Designing a minibinder against a phage dihydrofolate reductase

The target was a dihydrofolate reductase, an enzyme of folate metabolism, from an unclassified member of the Caudoviricetes.

Target sequence, possibly one domain of the protein: MIKMVVCSDKYGGIGLNNKLPWHCPEDLEYFKEQTLYKTVVMGRKTFESLPFEHGLPLRENVVLTNLFKPNTYCNKTLYTNAQGLLQYTETKRDIWIIGGKSIYDQLLPFVEEIHHTVISGEYECDTFMDVTQWTESSDWELKETKVLSDKAKVYIWRK

Starting binder, 80 residues: RRRLDIDFGLEDPRREADAEFLVDMLLDALDDAVDNEPNFNEDSLDKILDEYRRDIERVIGDLEMAEEVIEALREYARSR

Here is the predicted structure of the unmutated complex.
């Protein structure tokens, strides 16, 4: 199953200078719980923004990029393109798309479940998702809502 | 909740957030190793800390503080 985890403000803002604009420990904990021991898929800019040179600990790291020959394995990280990723996911139970925007947009047609955290407050963002693609689409059904804190709530959507 | 409370001495909030995320994820890796690896020992602990030493040094910047962080992680794992 291909799943997506994304955190936005109420305007769909998801980033500033390739990083999250907010500090929300409760959303970080949710992210860790969902992705632990799973495959995480991200773009090159997101991968390079991590404080880990070789990707997130305790996870299979996949970078979606056209800069390398598809299915290149380097330092425990898999580098592939969209076609190679779809072939790879045929053998994996849960695959988590963790960003950024171009990766979310490219892979959204294949996503079956979205965990969308909405953060309260006003934040400067330079990157936005059109969240109405699932929040206002008859293709998506809201299955669960989880309150993480007084400022953060997760909405779980399935096709 | 607070598995380890460290003052990184970082003035940039973005760098401090990176350091917090790094340490939090490393504590998860140490907890996982202690709980799930058969025959976890000092060599096992050294291998994990060596794997992430460069990340710690890069994020913290100050090598003396980075070594203090590494030693705090080591003592955390030993206390488990």
């Amino acid at each position: 199953m291909i799943k997506m985890v994304v955190c936005s403000d109420k305007y769909g803002g998801i980033g500033l200078n390739n990083k999250l604009p907010w500090h929300c420990p409760e959303d970080l904990e949710y992210f860790k719980e969902q992705t632990l021991y799973k495959t995480v898929v991200m773009g090159r800019k997101t991968f390079e923004s991590l404080p880990f040179e070789h990707g997130l600990p305790l996870r299979e790291n996949v970078v979606l990029t056209n800069l390398f020959k598809p299915n290149t394995y380097c330092n425990k990280t898999l580098y592939t393109n969209a076609q190679g990723l779809l072939q790879y996911t045929e053998t994996k139970r849960d695959i988590w798309i963790i960003g950024g925007k171009s990766i979310y947009d490219q892979l959204l047609p294949f996503v079956e479940e979205i965990h969308h955290t909405v953060i309260s407050g006003e934040y400067e963002c330079d990157t936005f998702m059109d969240v109405t693609q699932w929040t206002e689409s008859s293709d998506w059904e809201l299955k669960e809502t989880k309150v993480l804190s007084d400022k953060a709530k997760v909405y779980i959507w399935r096709k | 909740r607070r598995r380890l409370d460290i003052d990184f001495g970082l003035e940039d909030p973005r760098r401090e957030a990176d350091a917090e995320f790094l340490v939090d994820m490393l504590l998860d890796a140490l907890d996982d190793a202690v709980d799930n690896e058969p025959n976890f020992n000092e060599d096992s602990l050294d291998k994990i800390l060596d794997e992430y030493r460069r990340d710690i040094e890069r994020v913290i910047g100050d090598l003396e503080m980075a070594e203090e962080v590494i030693e705090a992680l080591r003592e955390y794992a030993r206390s488990r």

The site spanned the target's K19–C24 loop, the helical stretch from P25 to K32, the nearby L36 and Y37, and the segment from S49 to R59. The binder faced it mainly with helix 1, supported by helix 2. None of these binders was made or tested, so every structure and binding effect here is a computed prediction.

Each mutant was compared with the working design, the best found up to that point. Substitutions always refer to the binder.

1. There was reason to expect that R14K with R58M made binding much weaker. Binder R14 in helix 1 had only grazed target L16 and K19, while R58 in helix 2 had hydrogen-bonded to the backbone of target P51. A methionine side chain cannot donate that bond, which may have mattered, but the mutant could not be placed reliably on the target.

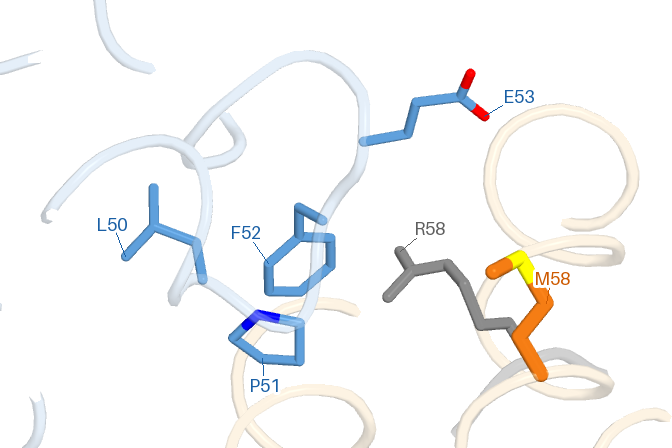
R58M laid onto the earlier design's pose near target P51 and F52, with the old side chain gray, the new one orange and target residues blue. The close-ups each come from a single predicted structure, whose polar contacts are dashed; only those that persist from model to model count as bonds in the text.

2. For D18E, E20H and D55N, the predicted binding verdict was much worse. Binder D18 had formed a salt bridge with target K19, E20 a hydrogen bond with target H23, and D55 another with the backbone of target E53. No dependable complex emerged, so the loss could not be assigned to any one of these polar positions.

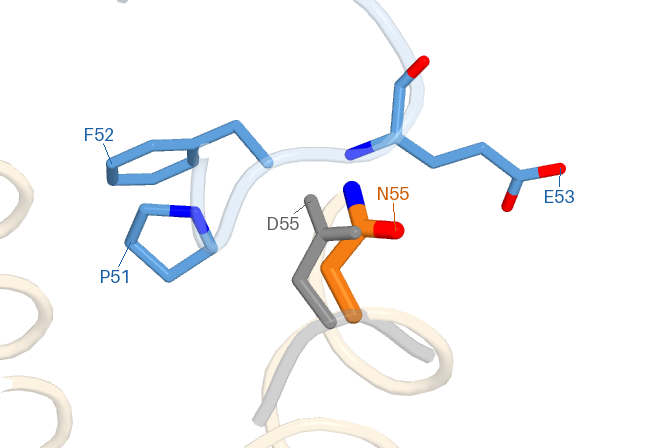
D55N laid onto the earlier design's pose beside target P51, F52 and E53.

3. My guess from the predictions was that A17S, E20W and D32H left binding about unchanged. In helix 1, H32 kept the aspartate's hydrogen bond to target Y37 and its contact with target L58. Binder S17 brushed target H23, but W20 lost the bond to it. Elsewhere, binder D24 lost its salt bridge to target K32 while binder M25 reached target F31, so gains and losses may have cancelled.

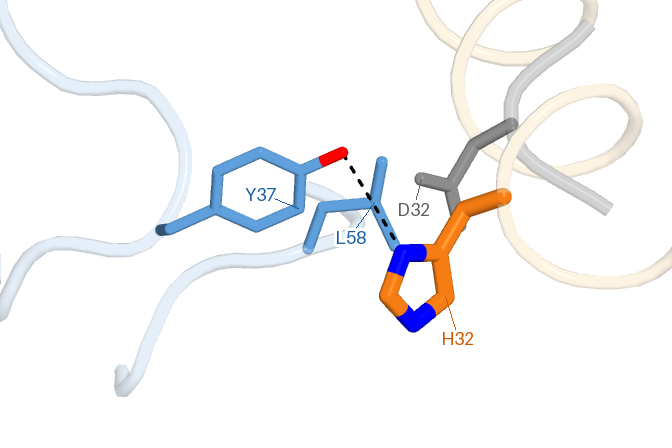
D32H beside target Y37 and L58.

4. When R3H, L26T and Y52I went into the binder, predicted affinity fell sharply. Binder R3 had sat in a loop near the like-charged target K32. Binder L26 and Y52, one from each helix, had both rested against target F52. Smaller, beta-branched side chains might cover that ring poorly, though no trustworthy pose was available to show it.

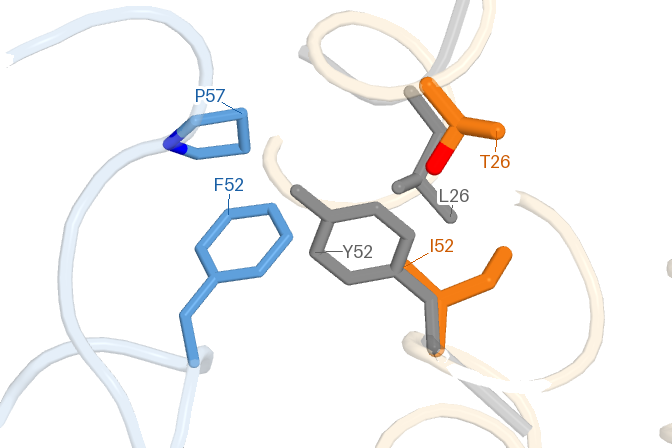
Y52I and L26T laid onto the earlier design's pose near target F52 and P57.

5. D24W with L26F was expected to make binding far weaker. Tryptophan removed the charge behind binder D24's salt bridge to target K32, and phenylalanine added bulk where binder L26 had met target F52. Crowding was plausible, but the mutant's placement was too uncertain to tell.

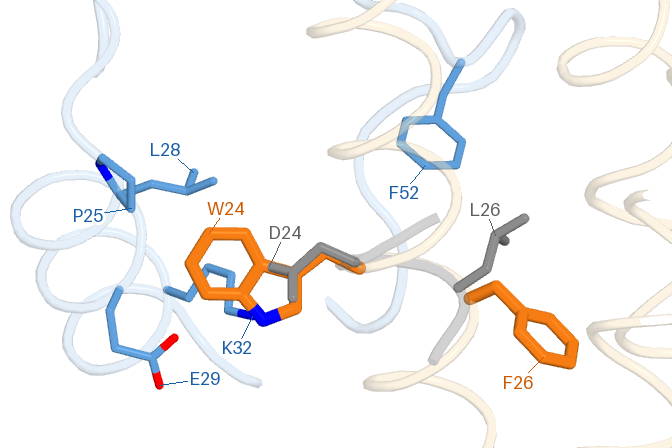
D24W and L26F laid onto the earlier design's pose near target E29, K32 and F52.

6. The verdict on E20W with V34I was that computed binding worsened. Binder W20 gave up the hydrogen bond to target H23 and found no lasting replacement, and position 34 stayed clear of the target. Mutant 3 had lost the same bond without an overall penalty, so the contacts did not fully explain this result.

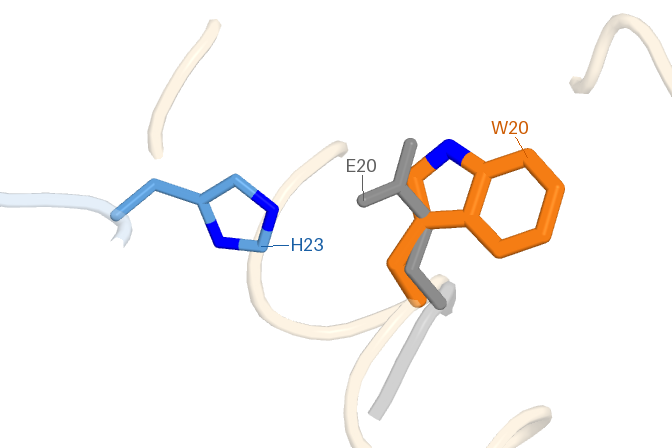
E20W near target H23.

7. My reading was that E16L, F21M and D32H strengthened predicted binding. Binder M21 kept the phenylalanine's contacts with target L28 and P51 but lost target L56. Binder H32 held on to target Y37 and L58, and position 16 remained out of contact. Flexible methionine may have fitted more comfortably, but no added contact accounted for the gain. This mutant became the working design.

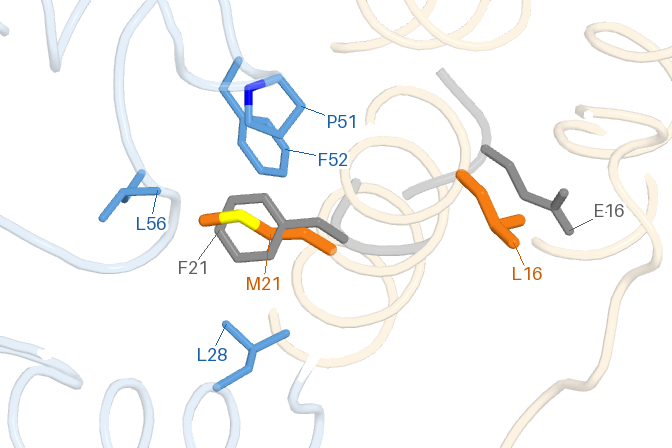
F21M and E16L, with target L28, P51, F52 and L56.

8. With R3K, E20D and R54H in the binder, modelled affinity roughly held. The shorter D20 kept the hydrogen bond to target H23 and also lay against target L28. Binder K3 no longer approached target K32, while H54 in helix 2 lost the salt bridge to target E53. That bridge seemed dispensable in this combination, but the working design was retained.

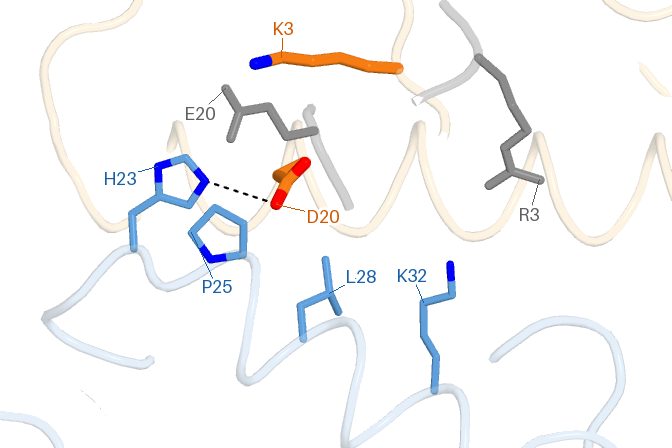
E20D and R3K, with target H23, P25, L28 and K32.

9. There were grounds to expect that D18W with R54N made binding much weaker. Binder W18 traded the salt bridge to target K19 for a hydrogen bond to the backbone of target S49 and contact with target L50 and P51. Binder N54 lost touch with target E53. Since mutant 8 had tolerated losing the bridge at 54, suspicion fell more on position 18.

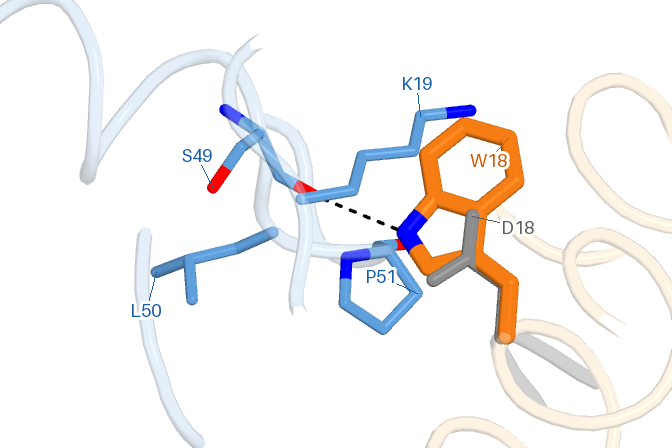
D18W among target K19, S49, L50 and P51.

10. For R2M, R14H and Y52R, the computed verdict was far poorer binding. Binder R2 had been away from the interface, R14 had leaned on target K19, and Y52 had covered target F52 and P57. A charged arginine probably suited that nonpolar patch badly, although no credible complex was obtained.

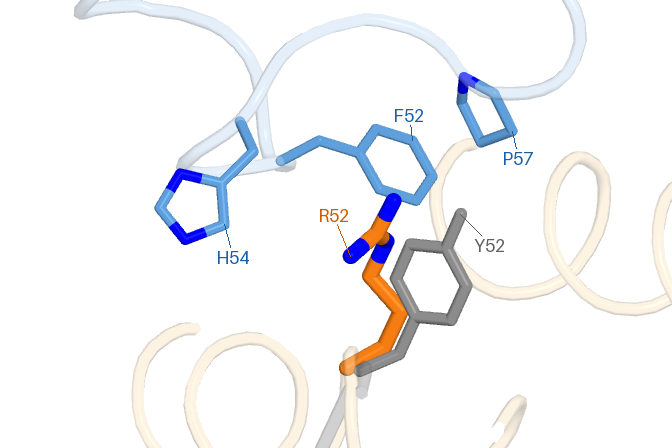
Y52R laid onto the earlier design's pose near target F52, H54 and P57.

11. My guess from the modelling was that R2N with E20W left binding much as it was. Binder position 2 stayed away from the target. This time W20 spread across target H23, P25, L28 and E29, perhaps offsetting the lost hydrogen bond to H23, while binder M21 slipped off target L28. Neither substitution was kept at this stage.

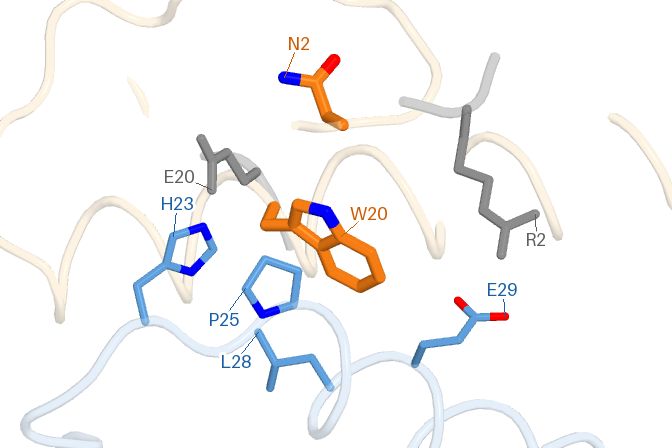
E20W and R2N, with target H23, P25, L28 and E29.

12. When R14E, M21F and H32E were introduced, predicted affinity fell. Binder E14 still touched target K19, E32 still bonded to target Y37, and the restored F21 added contacts with target F52 and L56. Binder E20, however, lost its bond to target H23. The direction agreed with mutant 7, although neither mutant separated position 21 from position 32.

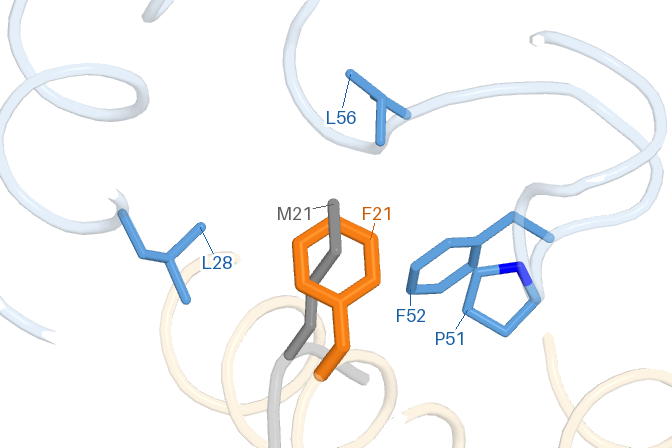
M21F among target L28, P51, F52 and L56.

13. There was reason to expect that R14E, M25D and L26M weakened binding greatly. Binder R14 had touched target K19, and L26 target F52. Binder M25 had nestled among target F31, K32, F52, L56 and P57. Burying a carboxylate in such a largely nonpolar hollow is costly and was the likeliest problem, but no reliable pose confirmed it.

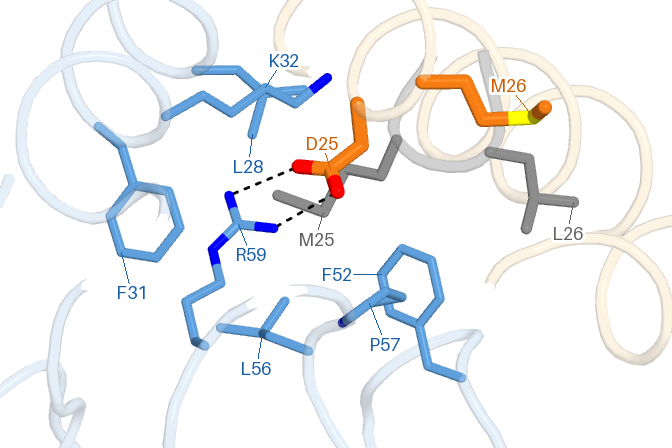
M25D and L26M near target F31, K32, F52, L56 and P57.

14. For E20W with A29V, the predicted verdict was improved binding. In helix 1, A29 had scarcely reached target P57 and L58, whereas the larger valine settled against both. Binder W20 merely skimmed target H23. As E20W had brought no gain in earlier combinations, filling the nonpolar gap at 29 seemed the better explanation. Both substitutions entered the working design.

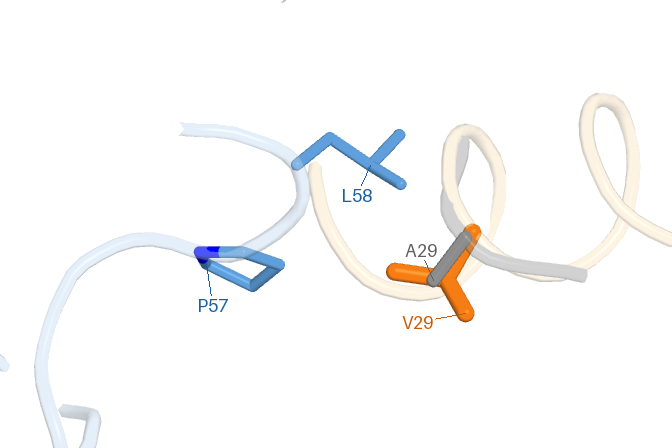
A29V beside target P57 and L58.

15. My inference was that R2N, R14G and A17S strengthened modelled binding. Binder G14 gave up the arginine's contacts with target L16 and K19 and formed a backbone-to-backbone hydrogen bond with target L20. Where alanine had simply touched target H23, binder S17 hydrogen-bonded to it and to the backbone of target W22. Binder N2 made no contact. Small residues may have let helix 1 sit closer to this loop, though A17S had brought no net gain alongside R14 in mutant 3. All three were carried forward.

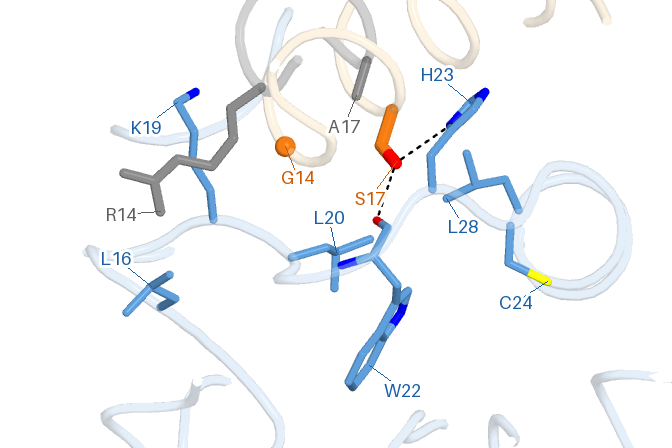
A17S and R14G, with target K19, L20, W22 and H23.

16. Once P13Y, L16Q and D55E were put in, computed affinity dropped. Binder Y13 kept the proline's contact with target W22 and reached target P21 and Y123. Binder Q16 still lay against target H23, and E55 retained the bond to the backbone of target E53. However, binder G14 lost its bond to target L20, and binder M21 left target F31. The bulky tyrosine may have displaced the start of helix 1.

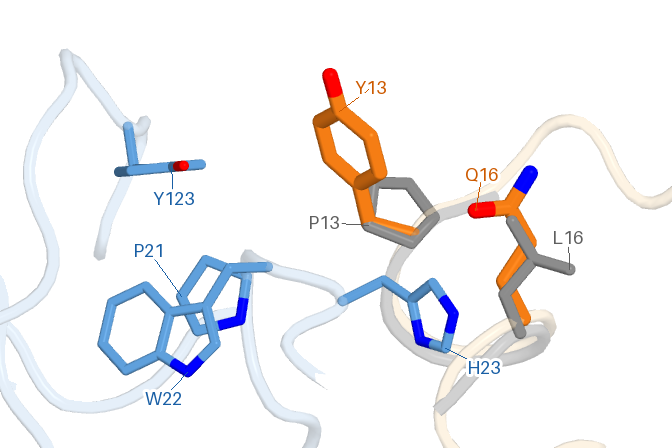
P13Y and L16Q near target P21, W22, H23 and Y123.

Mutant 15 was the best overall, with a confidently modelled interface and far better predicted binding than the start. It carried R2N, R14G, E16L, A17S, E20W, F21M, A29V and D32H.

Final sequence: RNRLDIDFGLEDPGRLSDAWMLVDMLLDVLDHAVDNEPNFNEDSLDKILDEYRRDIERVIGDLEMAEEVIEALREYARSR

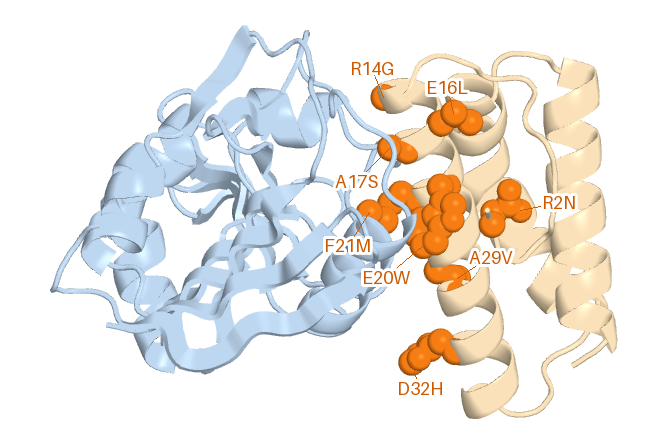
The whole final complex, with the target pale blue, the binder pale orange and side chains that differ from the start as orange spheres.

Since substitutions always came in groups, the preferences at single positions remained inferences. The predictions favored a nonpolar center: binder M21 against target L28, F31 and P51, M25 in the hollow beside target F31 and F52, and V29 against target P57 and L58. Binder L22, L26 and Y52 together covered target F52.

Around that center, they favored small residues at binder positions 14 and 17, hydrogen-bonding to the target's L20–H23 loop. The best design also kept acidic side chains at 18, facing target K19, and at 24 and 28, facing target K32. It had hydrogen-bonding side chains at 32, 55 and 58 for target Y37 and the backbones of target E53 and P51. Position 20 accepted either an acid or tryptophan, depending on its companions.

The predictions argued against a charge at binder position 25, replacing L26 or Y52, and swapping the acids at 18 or 24 for tryptophan. They also gave no reason to add bulk at 13 or 21, where broader contact with the target came with weaker predicted binding.